# A nanobody against a Rieske domain-containing protein

The target was a Rieske domain-containing protein, from a family known for carrying iron-sulfur clusters. The binding site combined a loop, several strands and the turns beside them.

Target sequence: MPNWYKVAKISDLKIGEGKTVDIHGKPIALFNNGGTFQAIDNTCPHRGGSLGEGKLKENCVVCPLHQWTFNLETGQNIRNTAVKLNVYPTKIEGEEVWIEI

Starting nanobody (VHH): QVQLVESGGGLVQAGGSLRLSCAASGSTFSIHVYGWYRQAPGKERELVAAINGGGDDIYYADSVKGRFTISRDNAKNTVYLQMNSLKPEDTAVYYCAAQTIYPNRPYWGQGTQVTVSS

This is the structural model for those sequences.
Amino acid sequence: MPNWYKVAKISDLKIGEGKTVDIHGKPIALFNNGGTFQAIDNTCPHRGGSLGEGKLKENCVVCPLHQWTFNLETGQNIRNTAVKLNVYPTKIEGEEVWIEI
Amino acid sequence: QVQLVESGGGLVQAGGSLRLSCAASGSTFSIHVYGWYRQAPGKERELVAAINGGGDDIYYADSVKGRFTISRDNAKNTVYLQMNSLKPEDTAVYYCAAQTIYPNRPYWGQGTQVTVSS
């Protein structure tokens, strides 16, 4: 059975913003990408940058430390597609955002 | 069911202005974000501007800040993109999008071509 976790209200995250949420000790980056909420692993595999604090650009997130850039739909690094983050399903129920882990 | 009809595209010289309109119909109560996207040949589609239902959360891509203004008219279920100081690199097909809650999905317009000549 999938486990869904309520992590935010729609209003908690402005359009174009990201934040880090914690689900049972697992840090997840959540983004409001034009009204679509997307979730990936928070920890950049290069040097541990927090992707939830990264900048959204063209359907990607740019890690704040060394600017490694990951596609939010695939989780892949745009320069080295062998480097891939997990992408987590999201849903909206009422005004709440949920993540499946 | 949401239908989006775009208008206002065309050919304009650099430095000129265009105003795009996107009329929404159908189950518009469920729309929580309107967005304008653009796609130039050989490029990925990018979010240019977005506005939420209340009009109090507005987003612009860095490339258009200060030049483009998104607005809405709730009585007409219409969203606008005022494009000023247009540059050749703004040339693209512009799409209106509506992200709904029920169902939780995007709806897209047909796209309108904007061509900025130098």

Residues were numbered sequentially along each chain, without an antibody numbering scheme. All structures and effects described here were model predictions, and none was tested experimentally.

At the start, the binder's CDR1 and CDR2 lay against target K14–G16 and G34–G35, while CDR3 reached target I10, G35, T36, I92 and G94. In the framework, binder D62 formed a salt bridge with target K55, and binder E46 sat near the like-charged target E58. Each mutant was built on the running best and compared with it.

## CDR1 and CDR2 around target I15

Y59K replaced a CDR2 tyrosine that packed on target I15 and G16. The mutant was predicted to bind far less avidly than the starting design and was dropped. It could not be placed on the target with confidence. A flexible, charged lysine was probably a poor substitute for a broad ring over this nonpolar patch.

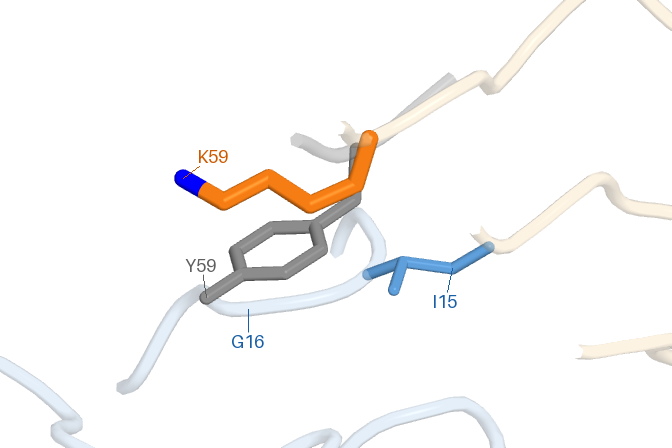
Y59K beside target I15 and G16, with the old side chain in gray, the new one in orange and target residues in blue. In every panel, a dashed line is a polar contact in that particular model; the description keeps to bonds found in a majority of the models.

N52D changed a CDR2 asparagine that only grazed target I15. Against the running best, this variant lost on predicted affinity and was set aside. The aspartate still grazed I15, but binder Y102 lost its hydrogen bond to the backbone of target G94. A charge beside a hydrophobic residue may have been unwelcome, though the link to the lost bond was unclear.

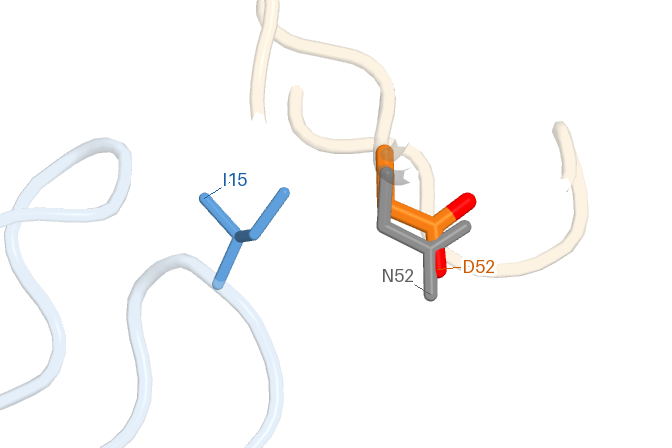
N52D beside target I15.

I31V/G53S altered one residue in CDR1 and one in CDR2, neither in steady contact with the target. In this binder, the pair boosted predicted binding, and the double mutant became the running best. The new residues made no steady contact either, so contacts did not explain the gain, and neither mutation could be credited alone.

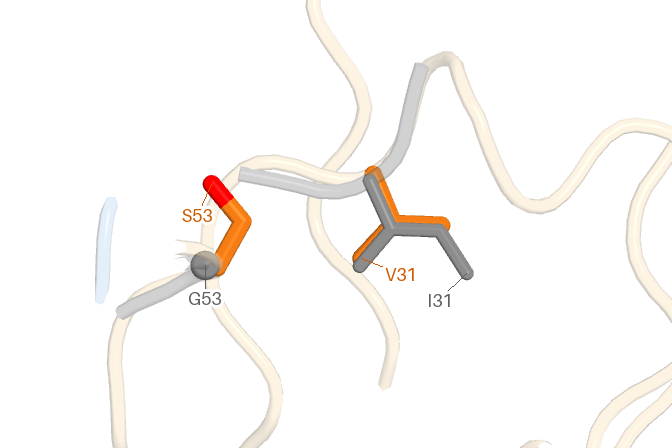
I31V/G53S, with no target residue close enough to be drawn.

V33R replaced a CDR1 valine nestled against target I15, G34 and G35. The model made it a large downgrade to binding, and it was discarded. The nanobody adopted a different pose, with the arginine against target I92. The original spot probably could not accommodate a long, charged side chain.

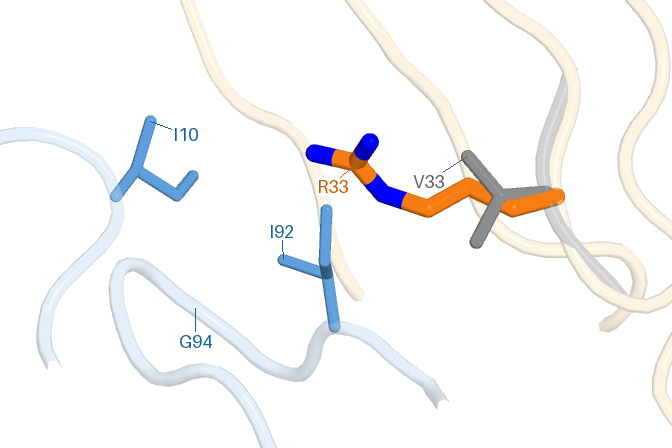
V33R with target I10, I92 and G94, the old binder laid onto the new pose.

V33L put leucine in place of the same valine, against target I15, G34 and G35. Predicted affinity fell steeply, so valine stayed. No reliable pose emerged. Because leucine is also hydrophobic, the two mutants together suggested a tight limit on size or shape. Glycines let a partner come right up to the backbone, where even one extra carbon can be too much.

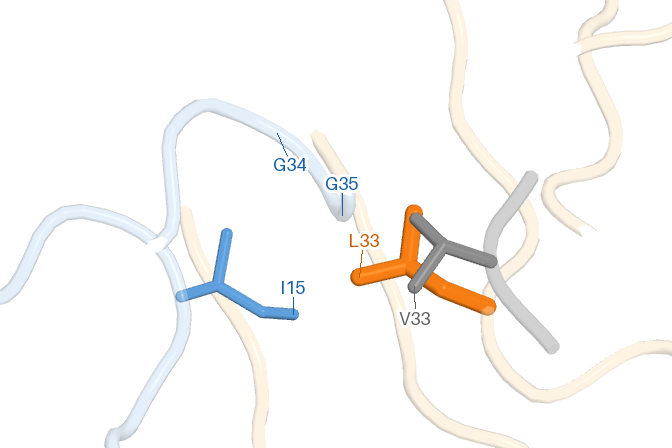
V33L with target I15, G34 and G35.

## The CDR3 tip and the CDR2 flank

Y102L removed the CDR3 tyrosine that hydrogen-bonded to the backbone of target G94. With leucine there, the model showed looser binding, and the mutation was not kept. Leucine merely brushed target I92, and the salt bridge from binder D62 to target K55 disappeared. Binder Q99 gained packing on target T36, and binder N104 gained a hydrogen bond to target T90, but these apparently did not compensate. Losing a polar group at the tip may have contributed.

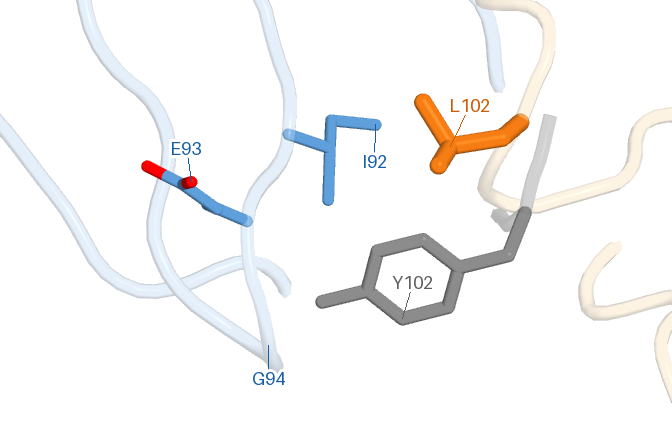
Y102L near target I92, E93 and G94.

D57E/I101N changed two contacts. In CDR2, D57 packed on target K14 and I15 and hydrogen-bonded to the I15 backbone, while in CDR3, I101 by then rested on target I92. The mutant was expected to bind far less avidly than the running best and was dropped. Both new residues kept those contacts, and the Q99 and N104 contacts gained with Y102L appeared again. The contacts therefore did not explain the loss. A longer acid or a polar group against isoleucine might have been costly, but the two were not tried separately.

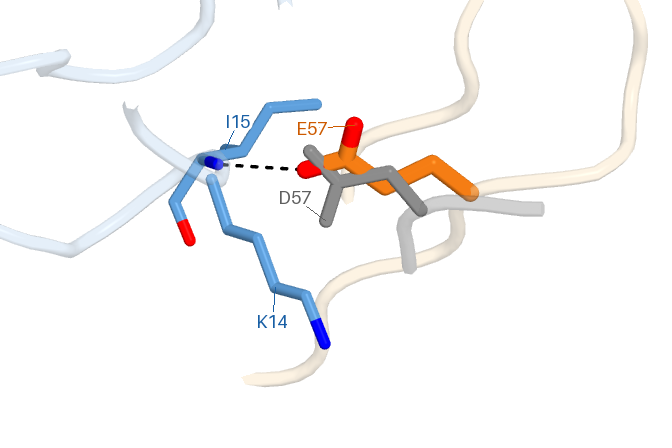
D57E with target K14 and I15.

P103R replaced a CDR3 proline with no steady target contact. This variant won on predicted affinity and became the running best. The arginine itself only skimmed target I92. Elsewhere, binder H32 gained packing on target I10, and binder N104 gained packing on target F37 and a hydrogen bond to target T90. Proline restricts the backbone, so removing it may have let the loop settle against the target.

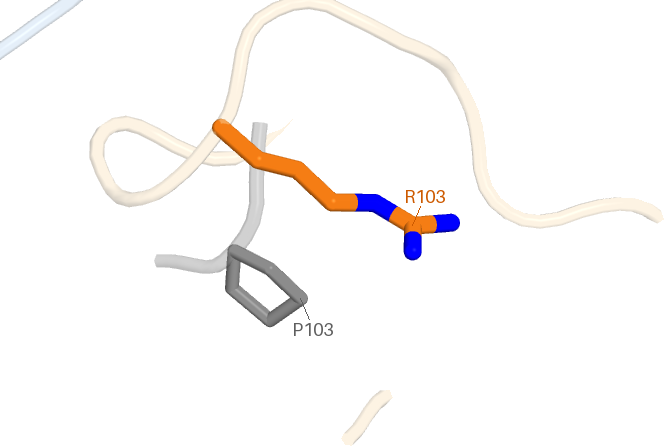
P103R, with no target residue close enough to be drawn.

Y59Q returned to the CDR2 tyrosine lying on target I15 and G16. In this binder, it reduced predicted binding, and tyrosine was retained. Glutamine still packed on both residues, but binder H32 lost its hydrogen bond to the backbone of target G35. As with lysine, a slender polar chain probably supported this patch less well than an aromatic ring.

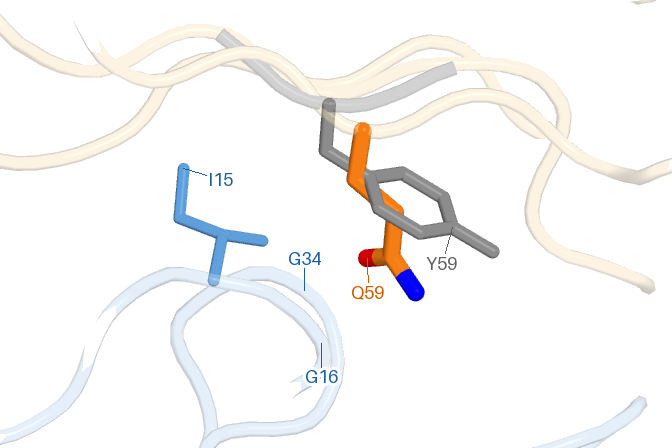
Y59Q with target I15, G16 and G34.

## CDR3 along the target's strands

N104M replaced a well-connected CDR3 asparagine, which packed on target F37, K91 and I92 and hydrogen-bonded to T90 and the F37 backbone. It was a large downgrade to modelled binding and was discarded. Methionine kept only the packing on K91. An amide can both donate and accept hydrogen bonds, and methionine probably could not satisfy the polar groups along these strands.

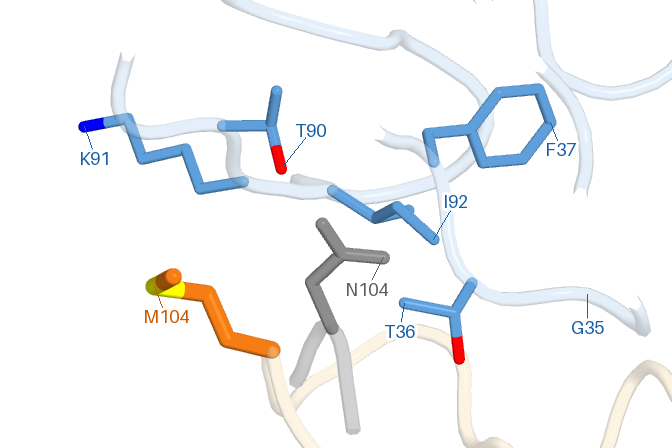
N104M with target G35–F37 and T90–I92.

P106I changed a CDR3 proline that lightly touched target T36. Predicted affinity fell sharply, so proline stayed. Isoleucine made no steady contact, and binder N104 lost its bond to the target F37 backbone and its packing on F37 and I92. This proline probably held the loop in a shape that positioned N104.

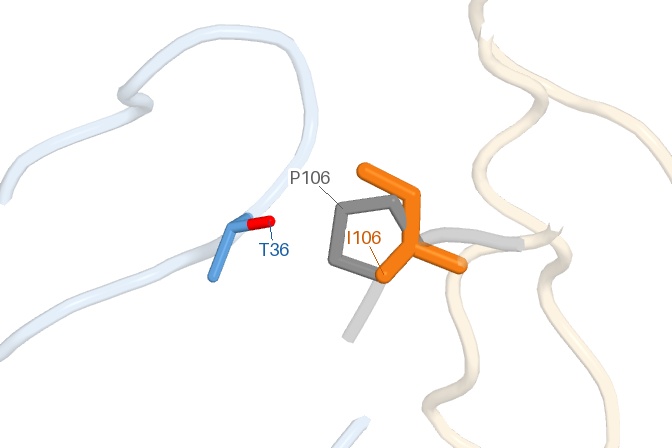
P106I near target T36.

N104S put a small polar residue in place of the asparagine that bridged target F37 and T90–I92. The model showed much looser binding, and the mutation was dropped. Serine made only a glancing contact with target T36. Polarity alone seemed insufficient, probably because a short hydroxyl could not span both strands as the amide did.

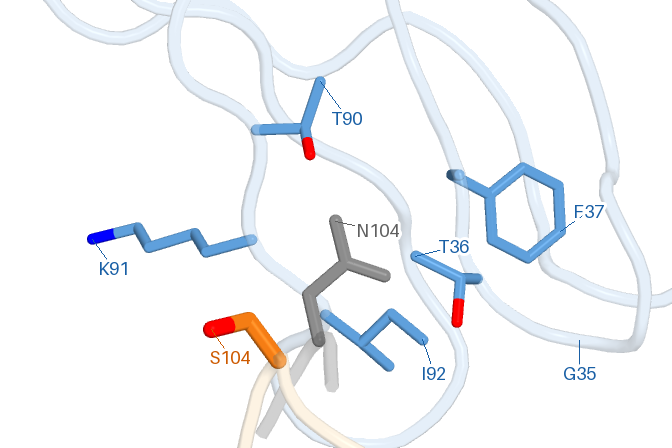
N104S with target G35–F37 and T90–I92.

Q99V replaced a CDR3 glutamine that packed on target G35 and T36 and hydrogen-bonded to both, at G35 through the backbone. The mutant was predicted to bind more avidly and became the running best. Valine kept only the packing on G35, but binder N104 gained packing on target T36 and a hydrogen bond to the T90 backbone. The smaller residue may have let N104 sit more snugly. Hydrogen bonds also replace bonds to water, so those of glutamine may have been worth little overall.

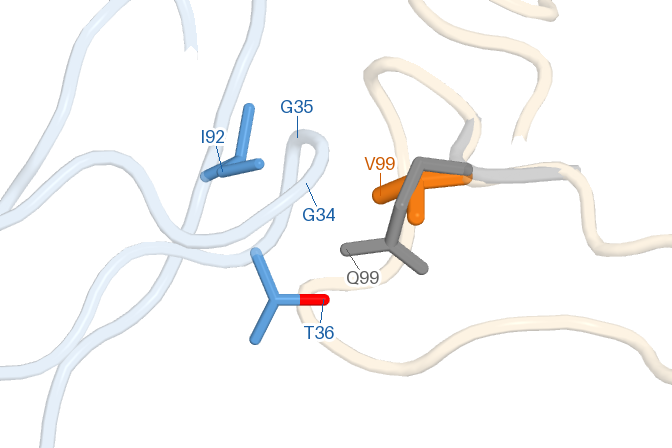
Q99V with target G34, G35, T36 and I92.

Y102R revisited the CDR3 tyrosine, which in this running best made only slight contact with target I92. The variant roughly tied on predicted affinity and was not adopted. Arginine touched I92 just as lightly. The position now seemed peripheral, although leucine had been tried in an earlier background and was not directly comparable.

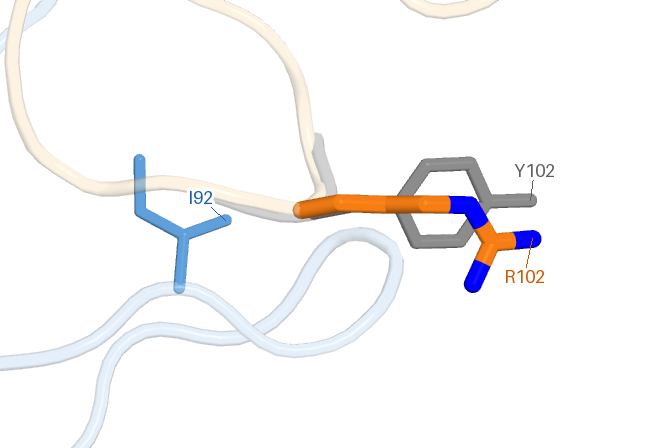
Y102R near target I92.

N104V replaced the asparagine that now packed on target T36, F37, K91 and I92 and hydrogen-bonded to T90 and to the backbones of F37 and T90. It reduced predicted binding and was not kept. Valine retained only K91, while binder H32 gained packing on target I92. Like methionine and serine, valine presumably lacked the amide's combination of reach and hydrogen bonding.

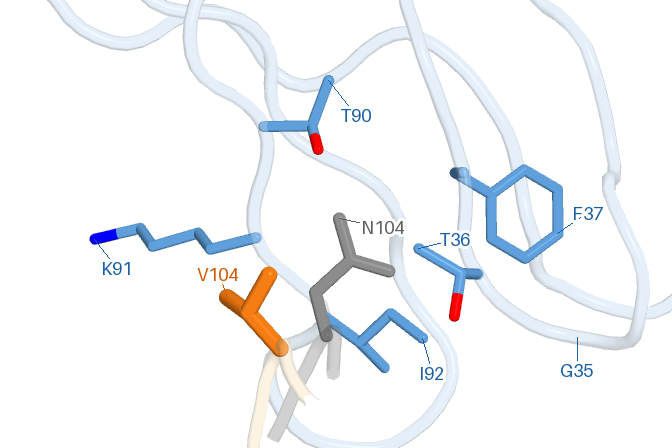
N104V with target G35–F37 and T90–I92.

## CDR2 beside target K14

D57Q changed the CDR2 aspartate that packed on target K14 and I15 and hydrogen-bonded to the I15 backbone. It was a downgrade to predicted binding, so aspartate stayed. Glutamine kept the hydrogen bond and the K14 contact but no longer packed on I15, and binder N104 lost its bond to the target T90 backbone. Losing a negative charge near lysine may have mattered. So may length, since glutamate was also longer, although it was only tried alongside I101N.

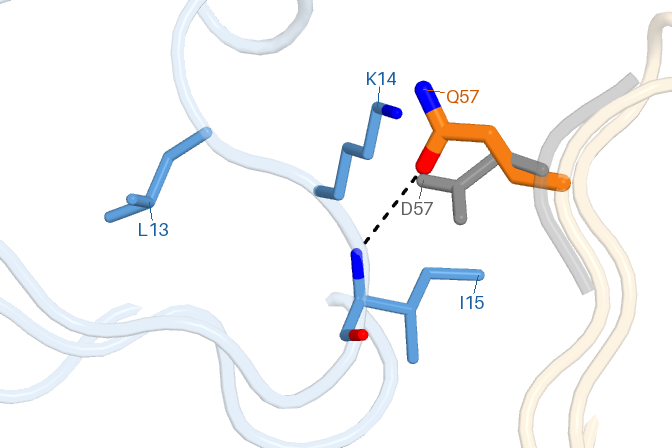
D57Q with target L13, K14 and I15.

## The whole interface

The best design carried I31V/G53S/Q99V/P103R. It had a confidently modelled interface and was predicted to bind far better than the starting nanobody.

Final sequence: QVQLVESGGGLVQAGGSLRLSCAASGSTFSVHVYGWYRQAPGKERELVAAINSGGDDIYYADSVKGRFTISRDNAKNTVYLQMNSLKPEDTAVYYCAAVTIYRNRPYWGQGTQVTVSS

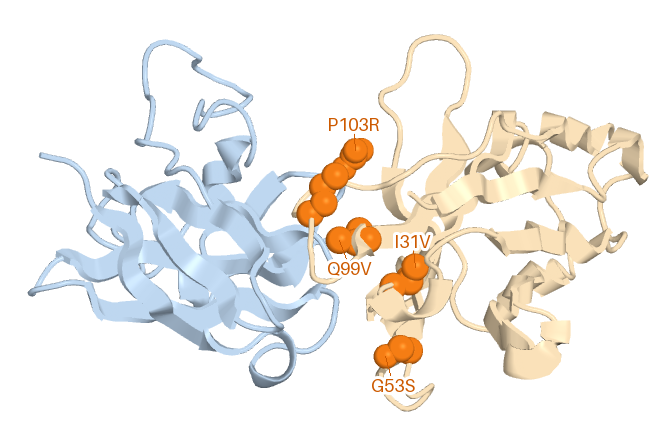
The final complex, with the target in pale blue, the binder in pale orange and the side chains that differ from the start as orange spheres.

The predictions favored two anchoring regions. Around target I15, G16, G34 and G35, they favored a compact valine at binder position 33, an aromatic tyrosine at 59 and a short aspartate at 57, with H32 bonding to the target G35 backbone. Between target T36–F37 and T90–I92, they favored asparagine at binder position 104, whose amide linked both strands.

Around that asparagine, the predictions favored valine over glutamine at 99, arginine over proline at 103, and proline over isoleucine at 106, probably because each helped seat CDR3. Position 102 accepted tyrosine or arginine, whereas leucine fared worse in an earlier design. The changes to avoid were larger side chains at 33, flexible polar ones at 59, an acid at 52, and side chains at 104 unable to reproduce the amide's hydrogen bonds.